The surface this nanobody covers on FliW, a flagellar assembly factor from a Thermoleophilia bacterium, is largely hydrophobic. A short helical turn and the loop after it present two tryptophans, while a nearby strand offers backbone groups for hydrogen bonding.

The target sequence is: MTTIQVESTRFGPFDVESEIVLHFPQGMIGFPRQSDYVLIKQRDDSVFLWLHSTTDASLAFPVVLPWAFYWDYEVKLSDDDLGSIEVLNASQISILCVVNVGSDVRQGTINLFSPIVINNDNRTAKQVINTADGYSTRDRLFKAAGDPTPVAMHEGESRNVAILTQAA

The starting nanobody is: QVQLVESGGGLVQPGGSLRLSCAASGFTFGDYNMNWYRQVPGQGLEWVTSILVTGSTQYADSVKGRFTVSRDNPKSTVSLQMNSLKPEDTGVYYCMARSVLQYGLKHWGQGTQVTVSS

Every structure and outcome here comes from prediction, and none from measurement. Numbering runs sequentially along each chain, without an antibody scheme. Mutations are always in the binder, in its three binding loops, CDR1 to CDR3.

What comes of isoleucine in place of Val100 and threonine in place of Gln102? In CDR3, the valine rests on the target's Trp67 and the glutamine hydrogen-bonds to its Ser91 backbone. The pair is predicted to be beneficial and becomes the running best. Ile100 spans the target's Leu65, Trp67 and Ala68, while Thr102 leans on Ser91. Broader hydrophobic coverage may help, though neither mutation is tested alone.

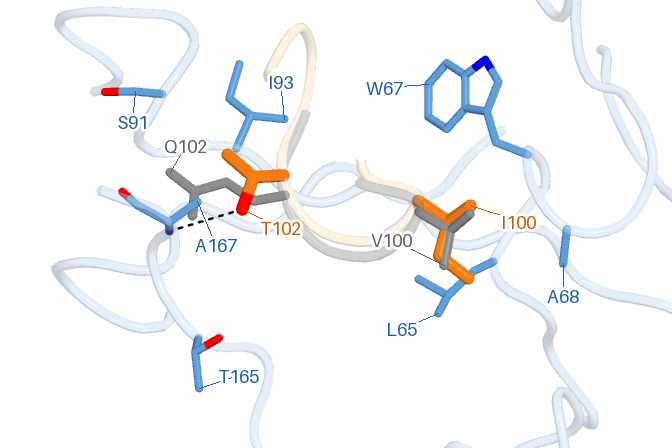
Ile100 and Thr102 near the target's Leu65, Trp67, Ala68 and Ser91, with old side chains gray, new ones orange and target residues blue. Each close-up shows one of several predicted models, with close polar atoms joined by dashes; a bond that most other predictions lack is treated as absent in the text.

What about histidine in place of both Gly55 and Leu101? The CDR2 glycine grazes the target's Pro148, and the leucine meets its Leu65 while making a backbone hydrogen bond to its Ser94. Predicted affinity falls sharply, and no reliable binding arrangement emerges. A polar ring may suit the leucine's greasy surroundings poorly.

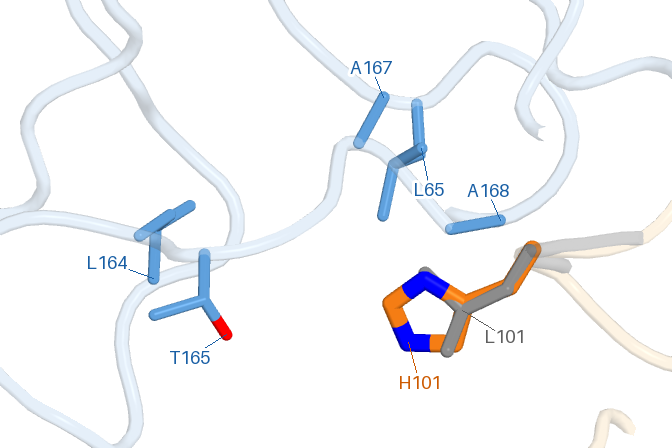
Histidine in place of Leu101, near the target's Leu65 and Leu164.

How does arginine in place of Gly30 fare with isoleucine in place of Thr102? The CDR1 glycine has no lasting contact, and the threonine touches the target's Ser91. This is a better predicted binder, and both mutations carry forward. Arg30 finds no steady partner in this model and Ile102 stays on Ser91, so the contacts leave the gain unexplained.

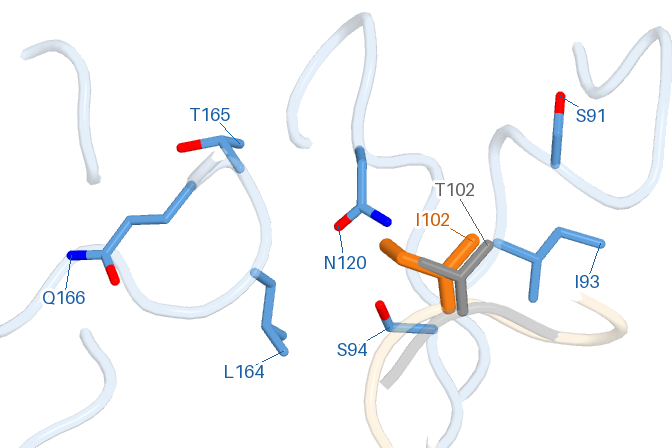
Isoleucine in place of Thr102, near the target's Ser91, Thr165 and Gln166.

What happens with isoleucine in place of Thr28 and arginine in place of Val53? The CDR1 threonine has no regular partner, while the CDR2 valine sits against the target's Ala68. The pair is predicted to be severely damaging, leaving the nanobody's placement uncertain. A long, charged side chain plausibly fits badly against that small nonpolar spot.

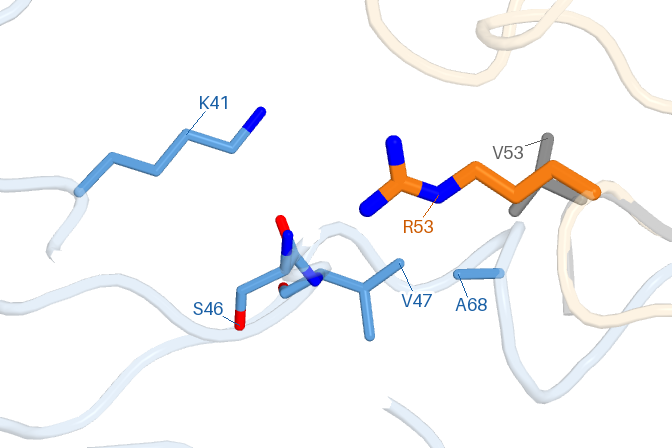
Arginine in place of Val53, overlaid on the earlier design's pose near the target's Lys41, Val47 and Ala68.

And aspartate in place of Thr28, with proline in place of Ile102? Only the isoleucine has a steady contact, with the target's Ser91. The variant scores far below the running best and has no dependable pose. Proline restricts the backbone and may distort CDR3 beside the target's strand, though the aspartate could also contribute.

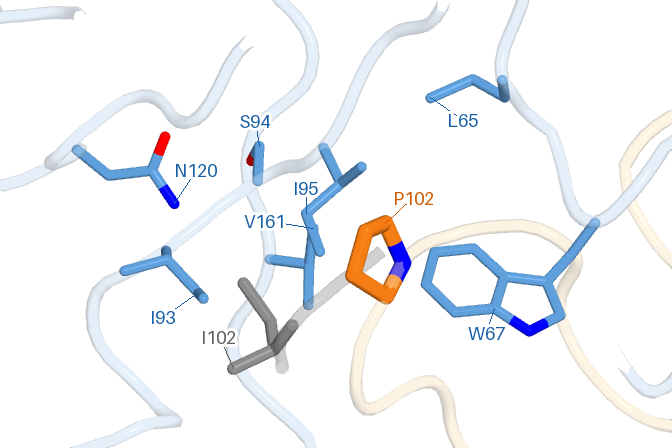
Proline in place of Ile102, with the target's Ile93, Ser94 and Ile95.

What follows from phenylalanine in place of Leu52 and leucine in place of Ile100? Leu52, in CDR2, lies on the target's Trp71, and Ile100 on its Leu65 and Trp67. The result is predicted to be strongly deleterious, with no trustworthy docking. Both positions stay hydrophobic, which suggests that size or branching matters at one or both.

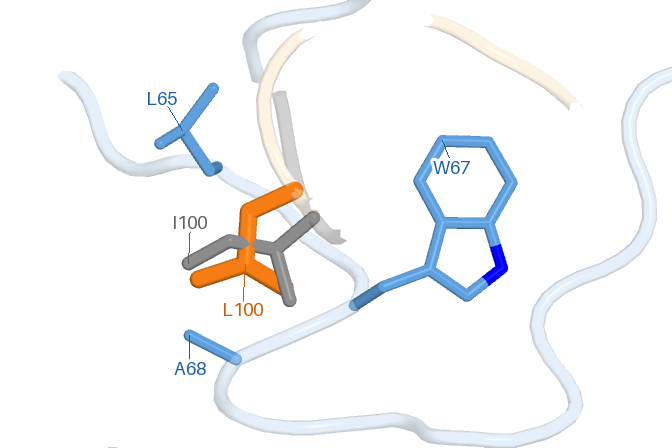
Leucine in place of Ile100, with the target's Leu65, Trp67 and Ala68.

How about tyrosine in place of Gln58 and isoleucine in place of Arg98? The CDR2 glutamine rests on the target's Trp71, and the CDR3 arginine brushes both target tryptophans. This is a poorer predicted binder. Tyr58 still meets Trp71, but Ile98 has no stable contact, so losing the arginine's reach or charge may be the cost.

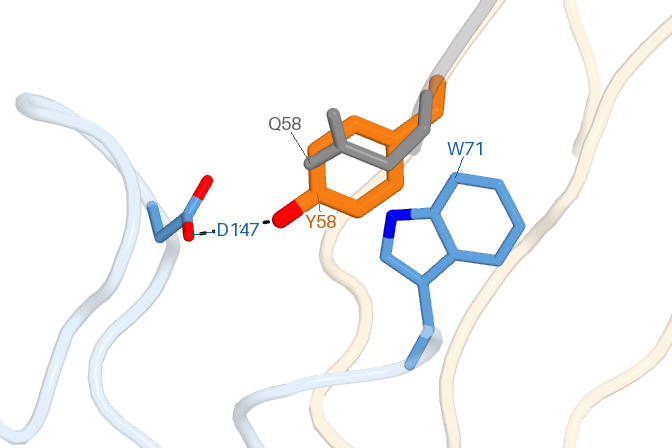
Tyrosine in place of Gln58, near the target's Trp71 and Asp147.

What do asparagine in place of Ser50 and valine in place of Leu101 do? The CDR2 serine skims the target's Trp71, and the leucine engages its Leu65 and Ser94. Predicted affinity rises, making this the running best. Asn50 remains marginal, while Val101 keeps the backbone bond to Ser94 and trades Leu65 for the target's Leu164. The binder's Ile100 now touches target Ala68 again and Ile102 picks up target Thr165, so CDR3 may be settling more snugly.

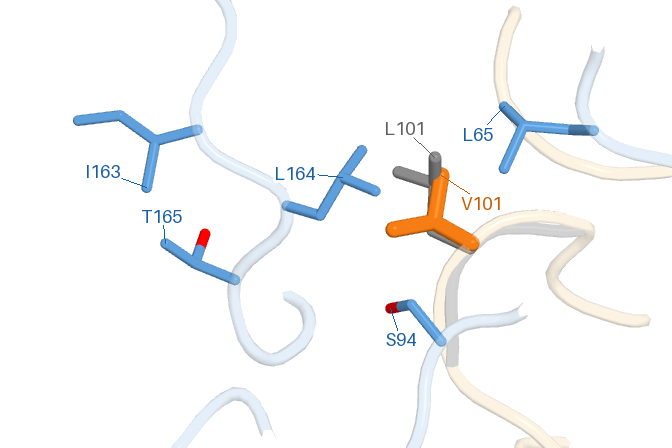
Valine in place of Leu101, near the target's Leu65, Ser94 and Leu164.

What of arginine in place of Leu52 and leucine in place of Ile102? Leu52 contacts the target's Trp71, and Ile102 its Ser91, Thr165 and Gln166. The variant scores far below the running best. The nanobody shifts, with Arg52 and Asn50 against Trp71 and Leu102 exchanging the old partners for the target's Ile93. Either the added charge or the altered branching could be responsible.

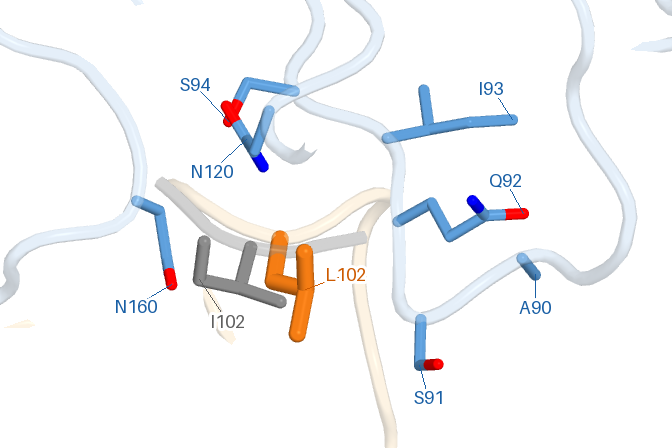
Leucine in place of Ile102, near the target's Ser91 and Ile93.

Where does isoleucine in place of Thr54 lead, alongside leucine in place of Val101? The CDR2 threonine touches the target's Ala68, and the valine its Ser94 and Leu164. The pair is predicted to be neutral and is not kept. Ile54 spreads over the target's Val47, Ala68, Phe69 and Pro150, Leu101 returns to target Leu65, and Ile102 loses target Thr165. Gains and losses may cancel.

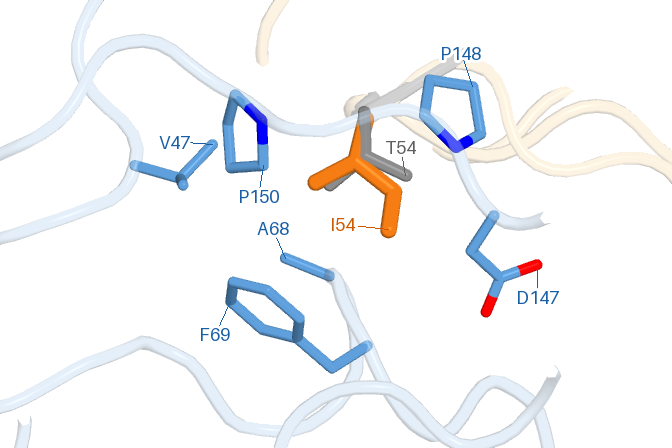
Isoleucine in place of Thr54, near the target's Val47, Ala68, Phe69 and Pro150.

How do phenylalanine in place of Tyr32 and isoleucine in place of Tyr103 compare? Tyr32, in CDR1, just reaches the target's Ala167. Tyr103, in CDR3, nestles against the target's Trp67, Ala90 and Ile93, pairing backbones with Ile93. Predicted affinity falls. Phe32 has no steady contact, and Ile103 touches the target's Trp67, Ile93 and Ile95 without the backbone bond. That loss may matter, as may Ile102 leaving target Thr165.

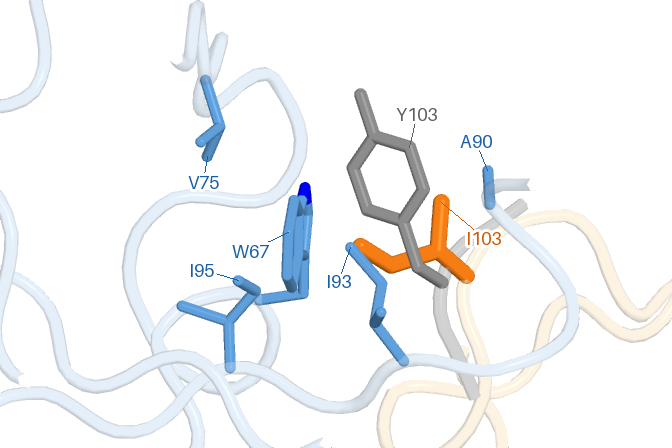
Isoleucine in place of Tyr103, near the target's Trp67, Ile93 and Ile95.

What results from tryptophan in place of Val53 and phenylalanine in place of Leu105? The valine lies on the target's Ala68, while the CDR3 leucine has no consistent contact. This is a much poorer predicted binder, with no convincing placement. As with arginine earlier, position 53 may lack room, though both trials carry a second mutation.

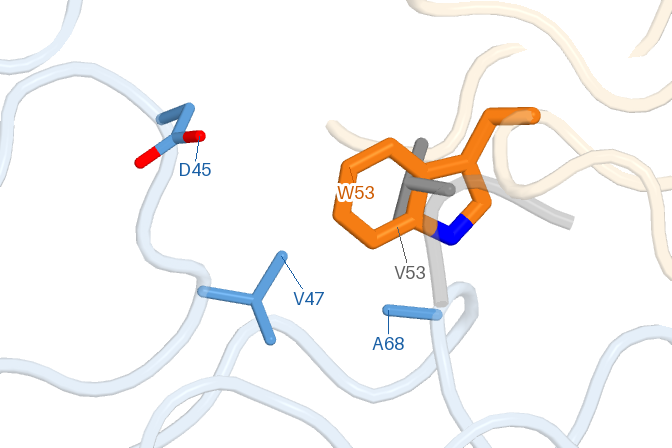
Tryptophan in place of Val53, with the target's Asp45, Val47 and Ala68.

What about leucine in place of Gly55 and valine in place of Ile100? The glycine grazes the target's Pro148, and the isoleucine covers its Leu65, Trp67 and Ala68. The pair is predicted to be tolerated, without displacing the running best. Leu55 also only grazes Pro148. Val100 lets go of Ala68, but the binder's Thr54 gains a hydrogen bond to that residue's backbone, perhaps compensating.

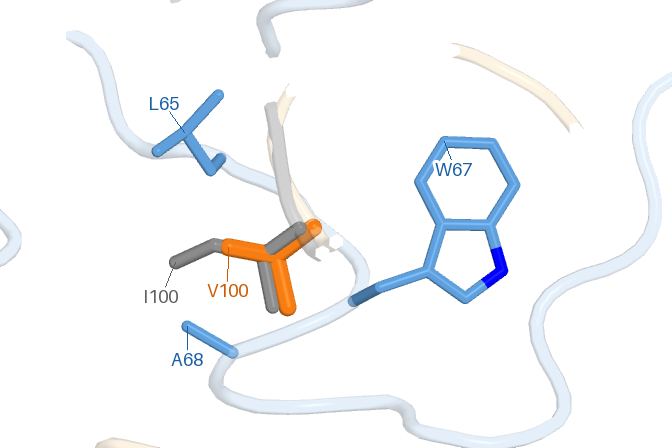
Valine in place of Ile100, near the target's Leu65, Trp67 and Ala68.

How does leucine in place of Asn33 go with valine in place of Leu52? The CDR1 asparagine hydrogen-bonds to the target's Trp67 backbone, and Leu52 rests on its Trp71. Predicted affinity falls steeply. Leu33 and Asn50 now meet Trp71, which Val52 scarcely reaches. Although Arg30 finds target Asp45, Thr54 loses target Ala68 and Ser56 its hydrogen bond to target Asp147. Removing a polar anchor while shortening a hydrophobic one probably unsettles CDR2.

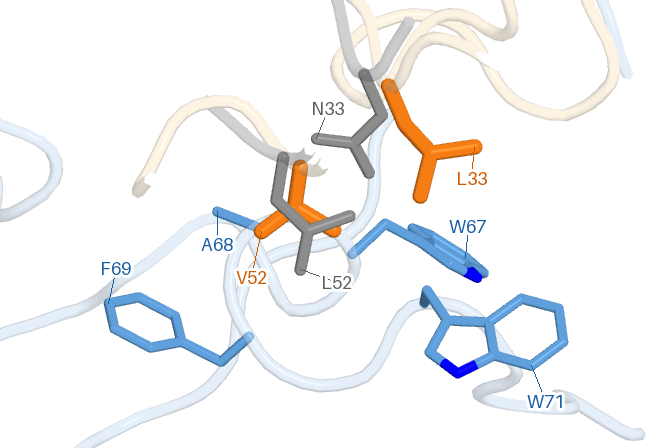
Leucine in place of Asn33 and valine in place of Leu52, near the target's Trp67 and Trp71.

What happens with alanine in place of Ile102 and leucine in place of Tyr103? The isoleucine touches the target's Ser91, Thr165 and Gln166, and the tyrosine its Trp67, Ala90 and Ile93. The pair is predicted to be highly deleterious. Ala102 retains only Gln166, and Leu103 meets the target's Trp67, Ile93 and Ile95 without pairing backbones. Reduced packing and the missing hydrogen bond likely add up.

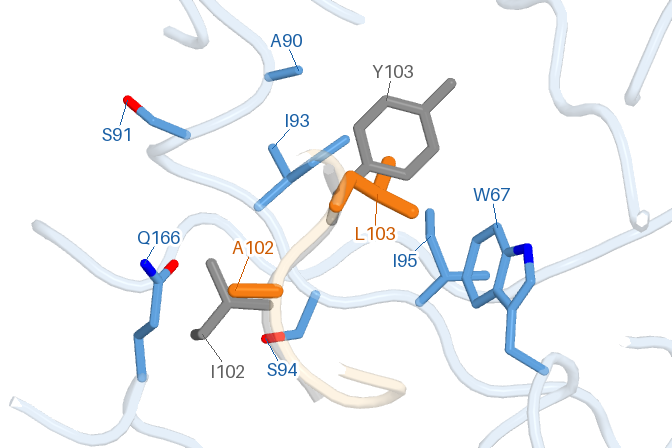
Alanine in place of Ile102 and leucine in place of Tyr103, near the target's Trp67, Ser91 and Ile93.

What comes of tyrosine in place of Gly55 and tryptophan in place of Gln58? The glycine lightly touches the target's Pro148, and the glutamine leans on its Trp71. The variant scores about level with the running best, which stands. Tyr55 has no steady partner, Trp58 stays on Trp71, and Thr54 gains a hydrogen bond to the target's Ala68 backbone. The larger rings seem to add little.

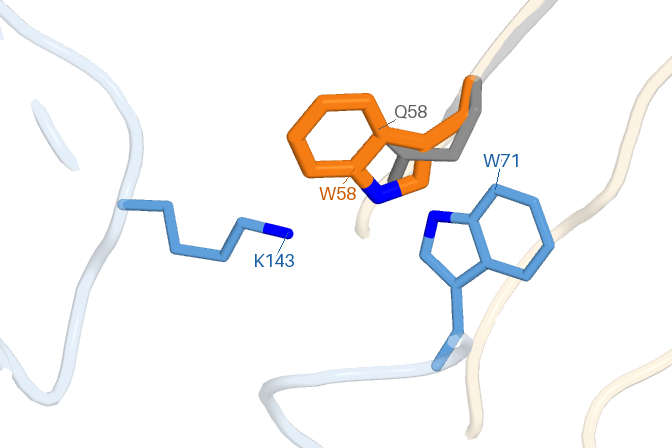
Tryptophan in place of Gln58, near the target's Trp71 and Lys143.

The overall best carries Arg30, Asn50, Ile100, Val101 and Ile102. It is a far better predicted binder than the start, and its confidently modelled interface includes a salt bridge from Arg30 to the target's Asp44.

Its sequence is: QVQLVESGGGLVQPGGSLRLSCAASGFTFRDYNMNWYRQVPGQGLEWVTNILVTGSTQYADSVKGRFTVSRDNPKSTVSLQMNSLKPEDTGVYYCMARSIVIYGLKHWGQGTQVTVSS

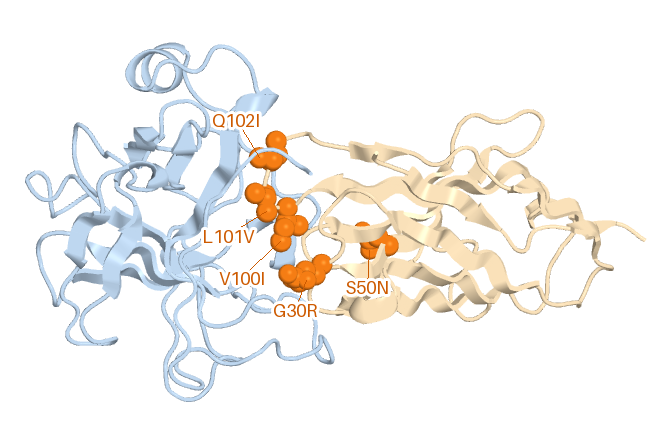
The whole final complex, with the target pale blue, the binder pale orange and side chains that differ from the start as orange spheres.

Because the mutations come in pairs, lessons about single positions are inferences. The predictions favor a hydrophobic CDR3 whose backbone hydrogen-bonds to the target's Ile93 and Ser94. That means isoleucine or valine at binder position 100 against target Leu65 and Trp67, valine or leucine at 101, isoleucine at 102 and tyrosine at 103. Elsewhere they favor Asn33 for the target's Trp67 backbone, Leu52 on its Trp71, compact Val53 on its Ala68, Ser56 for its Asp147 and possibly Arg30 for its Asp44. Binder positions 54, 55 and 58 can accept larger side chains with no evident gain. The predictions argue against bulk or charge at 52 and 53, leucine at 33 or 100, histidine at 101, proline, alanine or leucine at 102, and an aliphatic replacement for Tyr103.